# Reviewing substitutions in a minibinder against HypA

The target was the hydrogenase maturation factor HypA from the Terrabacteria group, a protein that helps deliver nickel to [NiFe] hydrogenases.

Target sequence, which may cover a single domain: MHELSIAKSLIELACGEAEKVDRAVEAVHIKVGAMSGVVPETLVYAYEFVSQGTILEGSRLIIEDVPVTIFCQPCGKLQELSGIQSFACPECGAVSSDLRAGRELEITALEVACAAGDRG

Starting minibinder, 93 residues: NNKILNKEEFIRRLRKIEKKANRELPDDKDLREKFKLFIDLLYERDLSAKEVKETAEKFFRYLKKLVKDDEKIFRIVEKIEKEVFEAFRRSLQ

Predicted structure:
């Protein structure tokens, strides 16, 4: 799945949620795992393009990068990896296929504008 | 807001650019599909001339970021970008 399709899906979901509130959306917060197949920087550019002409136009996409976490059997604990090129434990070098984090691709929050309460 | 975009003319010009571009663009990174989606979004949405121009600017910023490490593809994208903005200018009334 390429990042334009992901951005389109995110915007459709976020627009659906934004229609439930009578407030402008200032930002959309998402989690993107390192194994999601999505480059966060490219996704931001895709979002800016695809949001034009929608109720999300001008909003920011805020991405939390989630690194890969494996369970290392020899060390007996969770180990956070710095990349996706190797699933070797950074302490002992044992390779693990037991992924516990890093595949996320989900909306976690919408930031909305404050109510214009001084309008009465 | 003195400028009016002939949107039907602009889309028609974009479809011609797309056909030409598809002969030059490789199929990696889905560049042909991305250009088609760009044209489809412009067609589907009710955008002012200013918003059409801004959408095109953001689209080409996105494409150039995507292909920045491939000099040959980057130059093809730059050529397409110039053709799109010339088509935009020609479609203003």
């Amino acid at each position: 799945m390429h990042e334009l399709s992901i951005a389109k899906s995110l915007i459709e979901l976020a627009c659906g949620e934004a229609e439930k509130v009578d407030r402008a959306v200032e930002a959309v917060h998402i989690k993107v795992g390192a194994m999601s197949g999505v480059v966060p920087e490219t996704l931001v550019y895709a979002y800016e393009f695809v949001s034009q002409g929608t109720i999300l136009e001008g909003s920011r996409l805020i991405i939390e990068d989630v690194p890969v976490t494996i369970f290392c059997q020899p060390c007996g604990k969770l180990q956070e990896l710095s990349g996706i090129q190797s699933f070797a434990c950074p302490e002992c070098g044992a390779v693990s296929s037991d992924l516990r984090a890093g595949r996320e691709l989900e909306i976690t929050a919408l930031e909305v504008a404050c109510a214009a309460g001084d309008r009465g | 807001n003195n400028k009016i975009l002939n949107k039907e003319e602009f889309i028609r010009r974009l479809r011609k650019i797309e056909k030409k571009a598809n002969r030059e663009l490789p199929d990696d990174k889905d560049l042909r599909e991305k250009f088609k989606l760009f044209i489809d979004l412009l067609y589907e949405r009710d955008l002012s001339a200013k918003e059409v121009k801004e959408t095109a600017e953001k689209f080409f910023r996105y494409l150039k970021k995507l292909v920045k490490d491939d000099e040959k593809i980057f130059r093809i994208v730059e050529k397409i970008e110039k053709e799109v903005f010339e088509a935009f200018r020609r479609s203003l009334q």

The site on HypA was largely helical. It combined a hydrophobic patch of Leu4, Tyr45, Ala46, Phe49 and Val50 with polar and charged residues, including Glu3, Lys8, Glu41, Glu48, Gln52 and Glu57. The binder faced it with its second and third helices and the loop between them.

All structures and outcomes here reflect a computational prediction of the interface, and none was measured at the bench. Each mutant was made from, and compared with, the incumbent, meaning the best design at that point.

## Phe59Ile

Phe59Ile sharply decreased predicted affinity, and the starting design remained the incumbent. Binder Phe59, in helix 3, had rested against target Phe49, whereas the mutant could not be placed reliably on HypA. Isoleucine is also hydrophobic, so the loss suggested that the size or flat shape of the ring mattered.

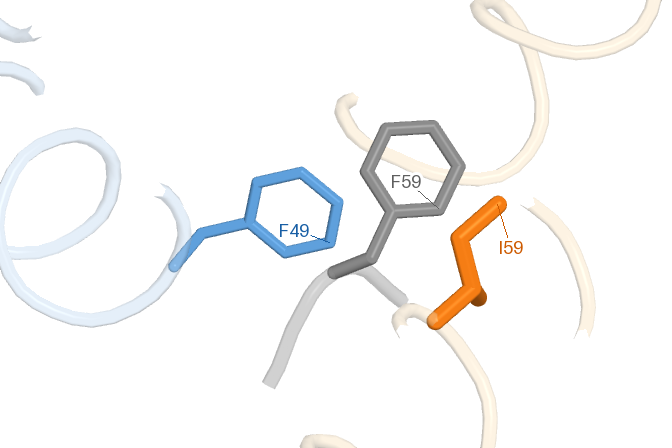
Phe59Ile beside target Phe49, with the old side chain in gray, the new one in orange and the target in blue. Dashes in these pictures mark polar contacts in a single prediction; the discussion ignores those that don't recur across predictions.

## Val52Ala and Glu54Arg

Together, Val52Ala and Glu54Arg were predicted to strengthen binding, and both were carried forward. Both lay in helix 3, where position 52 made no consistent target contact before or after. Binder Glu54 had sat near the similarly negative target Glu57, while Arg54 grazed target Gln52 and Glu57. Elsewhere, binder Lys34 gained a salt bridge to target Glu3. Relief of charge repulsion was a plausible explanation, although an indirect effect of Ala52 could not be separated from it.

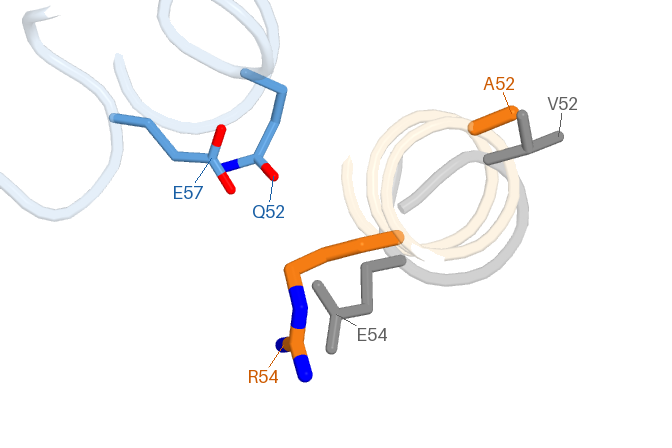
Glu54Arg and Val52Ala, with target Gln52 and Glu57.

## Phe38Trp

Predicted affinity fell steeply with Phe38Trp, which was discarded. From helix 2, binder Phe38 had contacted target Phe49, and with tryptophan there was no dependable model of the complex. The side chain stayed aromatic, but its larger ring system may not have fitted the available space.

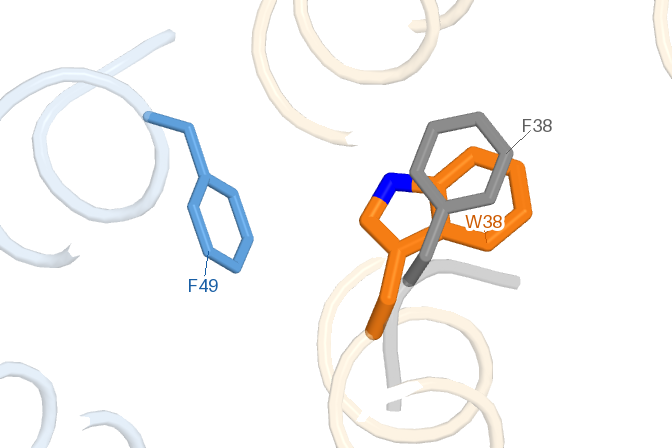
Phe38Trp next to target Phe49.

## Phe38Val

Phe38Val was predicted to weaken binding greatly, so the incumbent kept Phe38. No convincing bound arrangement emerged. Valine is short and branched, and probably could not reach target Phe49 as the ring had. Taken with the tryptophan result, this pointed to a need for a particular shape as well as hydrophobicity.

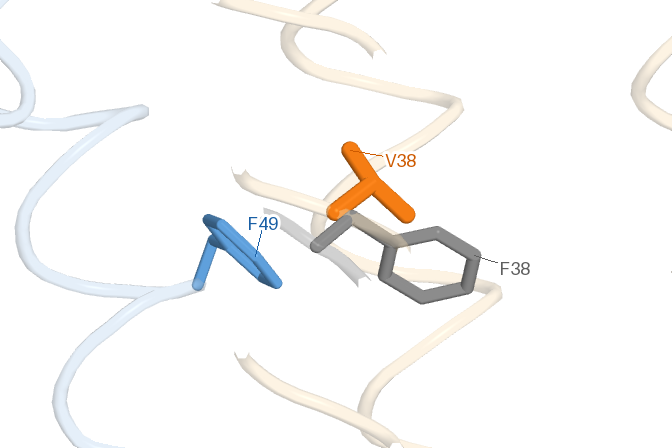
Phe38Val laid onto the earlier design's pose, with target Phe49.

## Phe38Glu

With Phe38Glu, predicted affinity again decreased by a large margin, and the incumbent stood. The binder's position on HypA became uncertain. A carboxylate beside target Phe49 would presumably have paid for leaving water while giving up the contact between rings. Larger, smaller and charged replacements had thus all fared far worse than phenylalanine.

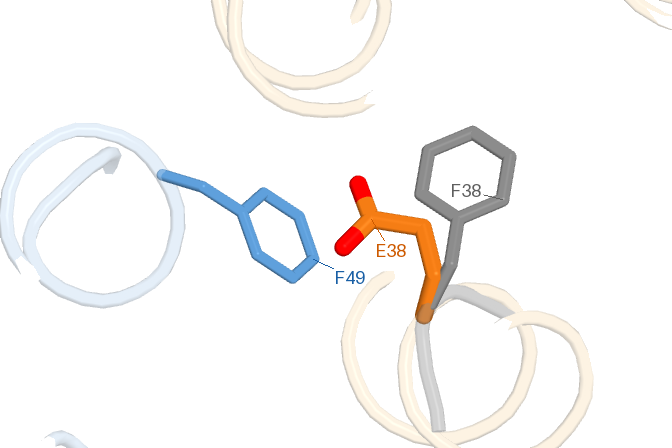
Phe38Glu superimposed on the earlier design's pose, near target Phe49.

## Tyr62Phe

Tyr62Phe caused a large decrease in predicted affinity and was not retained. Binder Tyr62, in helix 3, had hydrogen-bonded to target Glu3 while lying against that residue and target Leu4, Tyr45 and Ala46. The mutant had no well-defined placement. Because phenylalanine lacks only the hydroxyl, the hydrogen bond was the likeliest thing to have been missed.

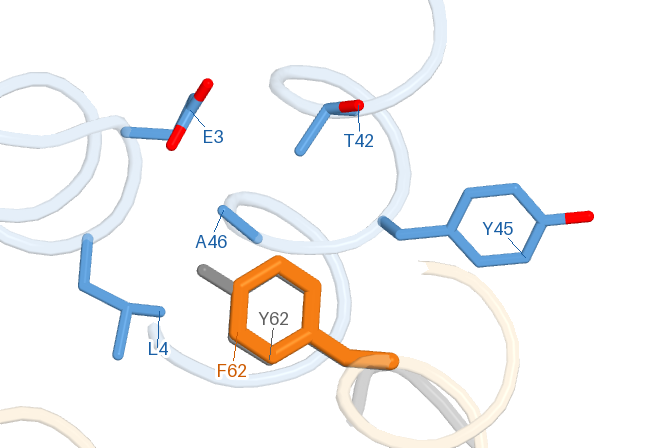
Tyr62Phe among target Glu3, Leu4, Thr42, Tyr45 and Ala46.

## Glu44Gln and Thr55Ile

The pairing of Glu44Gln and Thr55Ile was predicted to weaken binding, and neither was kept. Binder Glu44, in helix 2, had brushed target Lys8, but Gln44 found no lasting partner. In helix 3, Thr55 had met target Phe49 and Gln52, while Ile55 met only Gln52.

Other contacts also changed. Binder Leu37 lost target Met1, binder Arg45 lost its hydrogen bond to the backbone of target Val50, and binder Glu51 no longer lay near the like charge of target Glu57. This suggested a shifted interface, for which neither substitution could be blamed alone.

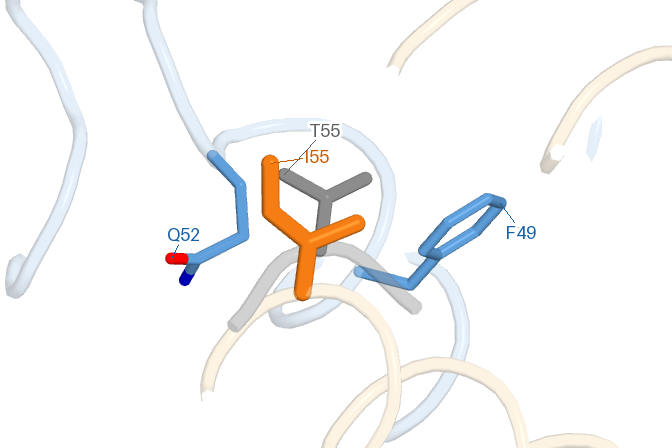
Thr55Ile with target Phe49 and Gln52.

## Leu37Asp and Lys58Arg

Combining Leu37Asp with Lys58Arg greatly decreased predicted affinity, leaving the incumbent in place. Binder Leu37, in helix 2, had touched target Met1, Leu4 and Phe49, and binder Lys58, in helix 3, had lain along target Glu48, Phe49 and Gln52. The mutant yielded no trustworthy complex. Placing aspartate among hydrophobic residues was the more drastic chemical change, but its effect was not isolated.

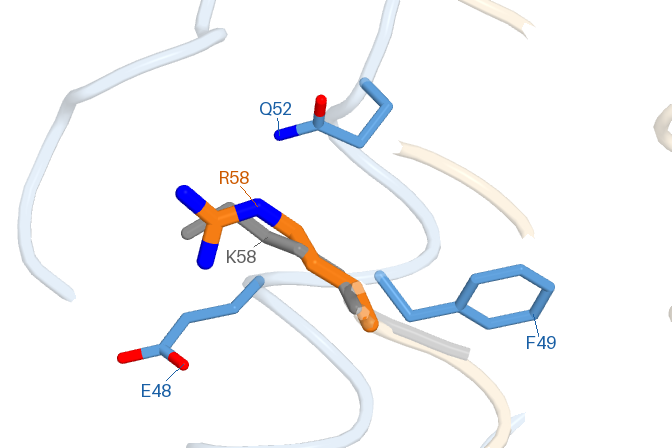
Lys58Arg alongside target Glu48, Phe49 and Gln52.

## Glu33Leu

Binding was predicted to weaken severely with Glu33Leu, and the substitution was dropped. Binder Glu33, in helix 2, had contacted only target Met1, yet the mutant could not be positioned with any certainty. That modest contact did not explain so large an effect.

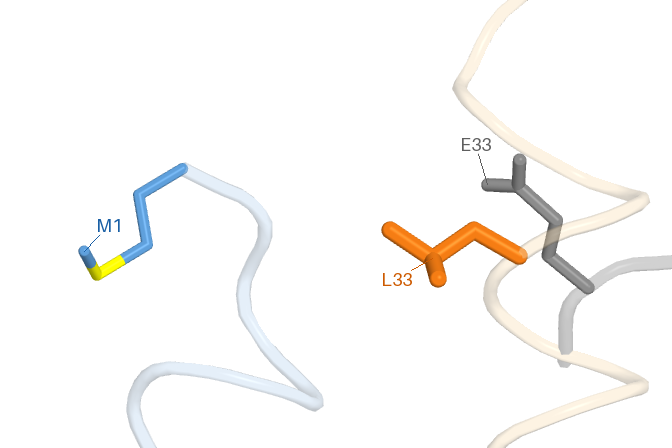
Glu33Leu near target Met1.

## Phe59Val

Phe59Val lowered predicted affinity dramatically, so Phe59 stayed. As with isoleucine, replacing the ring that met target Phe49 left no reliable binding mode. Both replacements were smaller and beta-branched, so lost aromatic contact and a poorer fit to the helix were each possible causes.

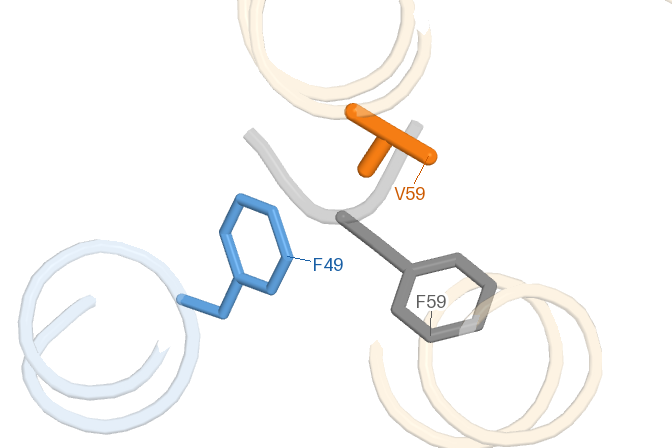
Phe59Val beside target Phe49.

## Leu37Phe

Leu37Phe greatly increased predicted affinity, and this mutant became the incumbent. Binder Phe37 kept leucine's contacts with target Met1, Leu4 and Phe49, and also reached target Lys8 and Val50. The broader ring appeared to fill space that leucine had left open, spanning hydrophobic surface from both the N-terminal helix of HypA and the helix bearing Phe49.

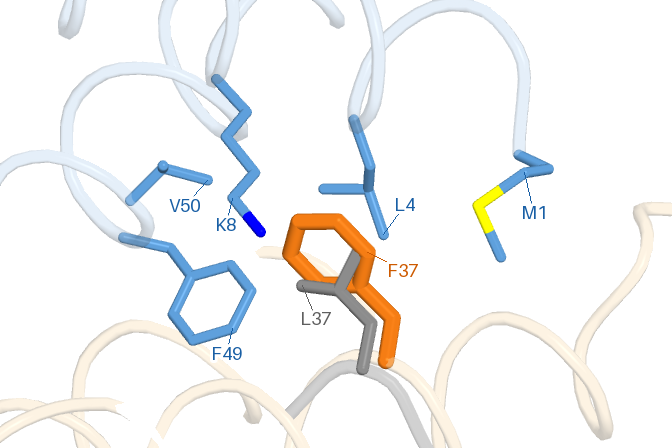
Leu37Phe among target Met1, Leu4, Lys8, Phe49 and Val50.

## Arg54Glu and Lys65Glu

Predicted affinity decreased when Arg54Glu and Lys65Glu were made together, and both were rejected. In the incumbent's helix 3, Arg54 by now formed a salt bridge with target Glu57, while Lys65 formed one with target Glu41 and leaned on target Tyr45.

The mutant lost both bridges. Binder Glu54 again sat near the negative Glu57, and Glu65 retained only the Tyr45 contact. New hydrogen bonds from binder Glu54 and Lys58 to target Gln52 evidently did not compensate. Added negative charge seemed ill suited to this acidic surface, though the share of each substitution was unknown.

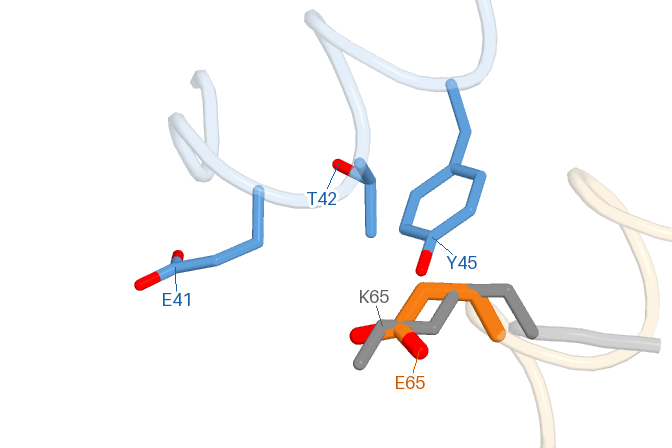
Lys65Glu with target Glu41, Thr42 and Tyr45.

## Phe37His and Leu66His

The mutant carrying Phe37His and Leu66His was predicted to bind far more weakly and was set aside. Binder Phe37 had been surrounded by target Met1, Leu4, Lys8, Phe49 and Val50, whereas Leu66, in helix 3, had only skimmed target Glu3 and Thr42. With the histidines, no credible docked structure remained. A smaller, more polar ring may have suited the patch at position 37 poorly, but His66 could also have disturbed the binder's own packing.

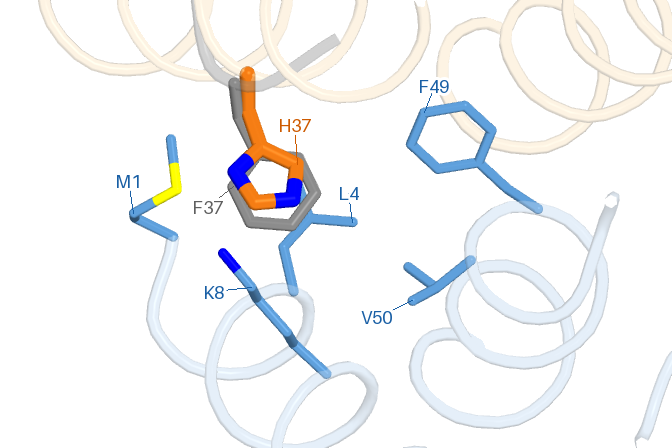
Phe37His with target Met1, Leu4, Lys8, Phe49 and Val50.

## Lys29Arg

Lys29Arg left predicted affinity essentially unchanged, and the incumbent kept its lysine. This binder loop residue had made glancing contact with target Met1, and arginine made no persistent contact at all. A neutral result was consistent with exchanging one positive side chain for another at the edge of the interface.

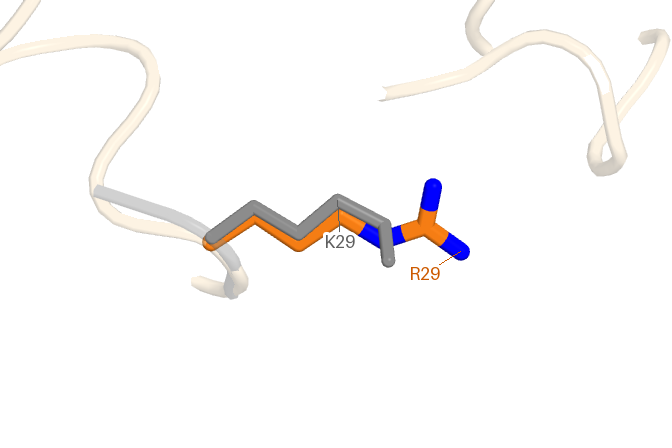
Lys29Arg, with no target residue close enough to be drawn.

## Arg45Leu

A steep decrease in predicted affinity followed Arg45Leu, which was not adopted. From the loop between helices 2 and 3, binder Arg45 had hydrogen-bonded to the backbone of target Val50 and Gln52. The leucine mutant had no settled orientation on HypA. Its side chain cannot donate hydrogen bonds, so it probably removed a polar anchor at the end of the target helix.

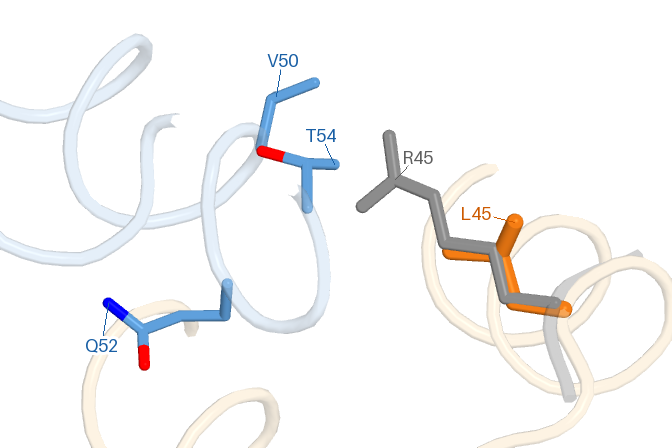
Arg45Leu laid onto the earlier design's pose, with target Val50, Gln52 and Thr54.

## Phe37Met

Phe37Met was predicted to weaken binding by a wide margin, and Phe37 was retained. Binder Met37 still touched target Leu4 and Lys8 but lost target Met1, Phe49 and Val50. The incumbent's salt bridge from binder Glu44 to target Lys8 also disappeared. A flexible hydrophobic chain apparently could not span the two target helices as the broad, rigid ring had.

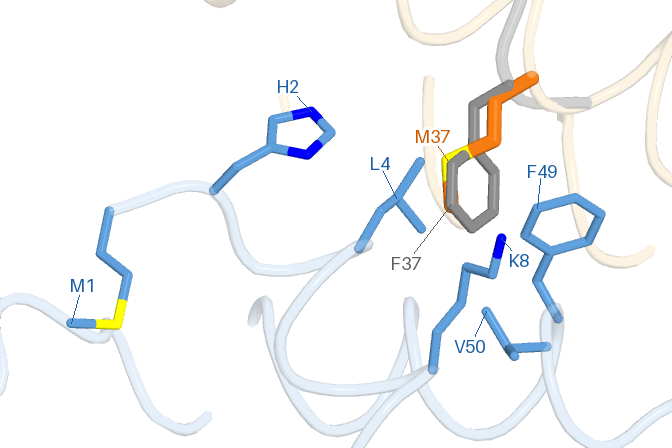
Phe37Met among target Met1, His2, Leu4, Lys8, Phe49 and Val50.

## Lys65Phe

Predicted affinity increased with Lys65Phe, making this mutant the incumbent. Binder Phe65 gave up the salt bridge to target Glu41, yet stayed in contact with Glu41 and Tyr45 and added target Thr42. The ring's packing presumably outweighed the lost ion pair, since salt bridges open to water often contribute little.

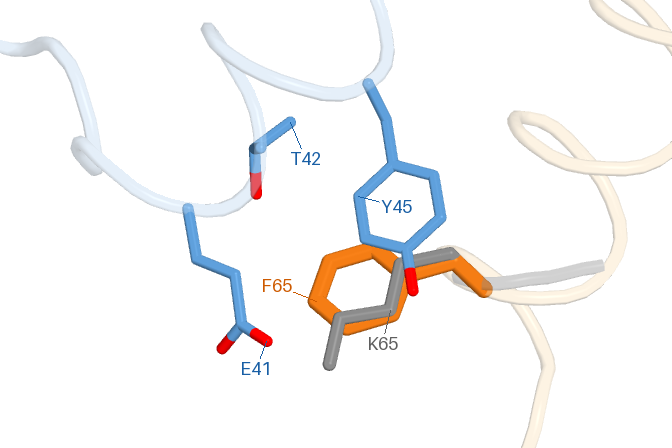
Lys65Phe beside target Glu41, Thr42 and Tyr45.

## The final design

The best design overall carried Leu37Phe, Val52Ala, Glu54Arg and Lys65Phe. Its predicted affinity was far higher than that of the starting design, and its interface was modelled with confidence.

Final sequence: NNKILNKEEFIRRLRKIEKKANRELPDDKDLREKFKFFIDLLYERDLSAKEAKRTAEKFFRYLKFLVKDDEKIFRIVEKIEKEVFEAFRRSLQ

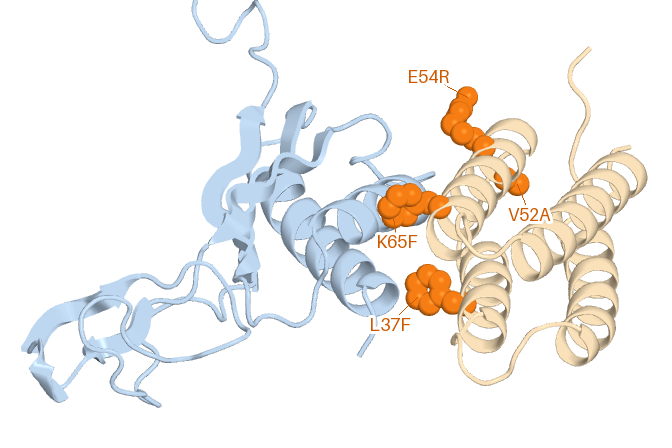
The whole final complex, with the target in pale blue, the binder in pale orange and the side chains that differ from the start as orange spheres.

## What HypA wanted from a binder

The predictions favored aromatic side chains around target Phe49. Binder Phe37, Phe38 and Phe59 formed this cluster, accompanied by Leu41, Thr55 and Lys58. At position 37, phenylalanine did far better than leucine or methionine, reaching from target Leu4 and Lys8 across to Phe49 and Val50. Positions 38 and 59 tolerated none of the replacements tried. Around target Tyr45, the preferred binder residues were phenylalanine at 65 and tyrosine at 62, whose hydroxyl could engage target Glu3.

Around that core, the predictions favored binder Arg45, with its hydrogen bonds to the target backbone. Arginine at 54, opposite target Glu57, also appeared preferable to glutamate, though it was tested only in paired substitutions. Binder Lys34, Glu44 and Arg61 formed salt bridges with target Glu3, Lys8 and Glu48 respectively, but their individual value was not established.

The changes to avoid, as far as these predictions went, were aliphatic replacements for the central rings, tryptophan or glutamate at 38, removal of the Tyr62 hydroxyl, and leucine at 45 or, for unclear reasons, at 33. Paired substitutions gave more tentative warnings against polar residues at 37 and against acidic residues facing target Glu41 and Glu57.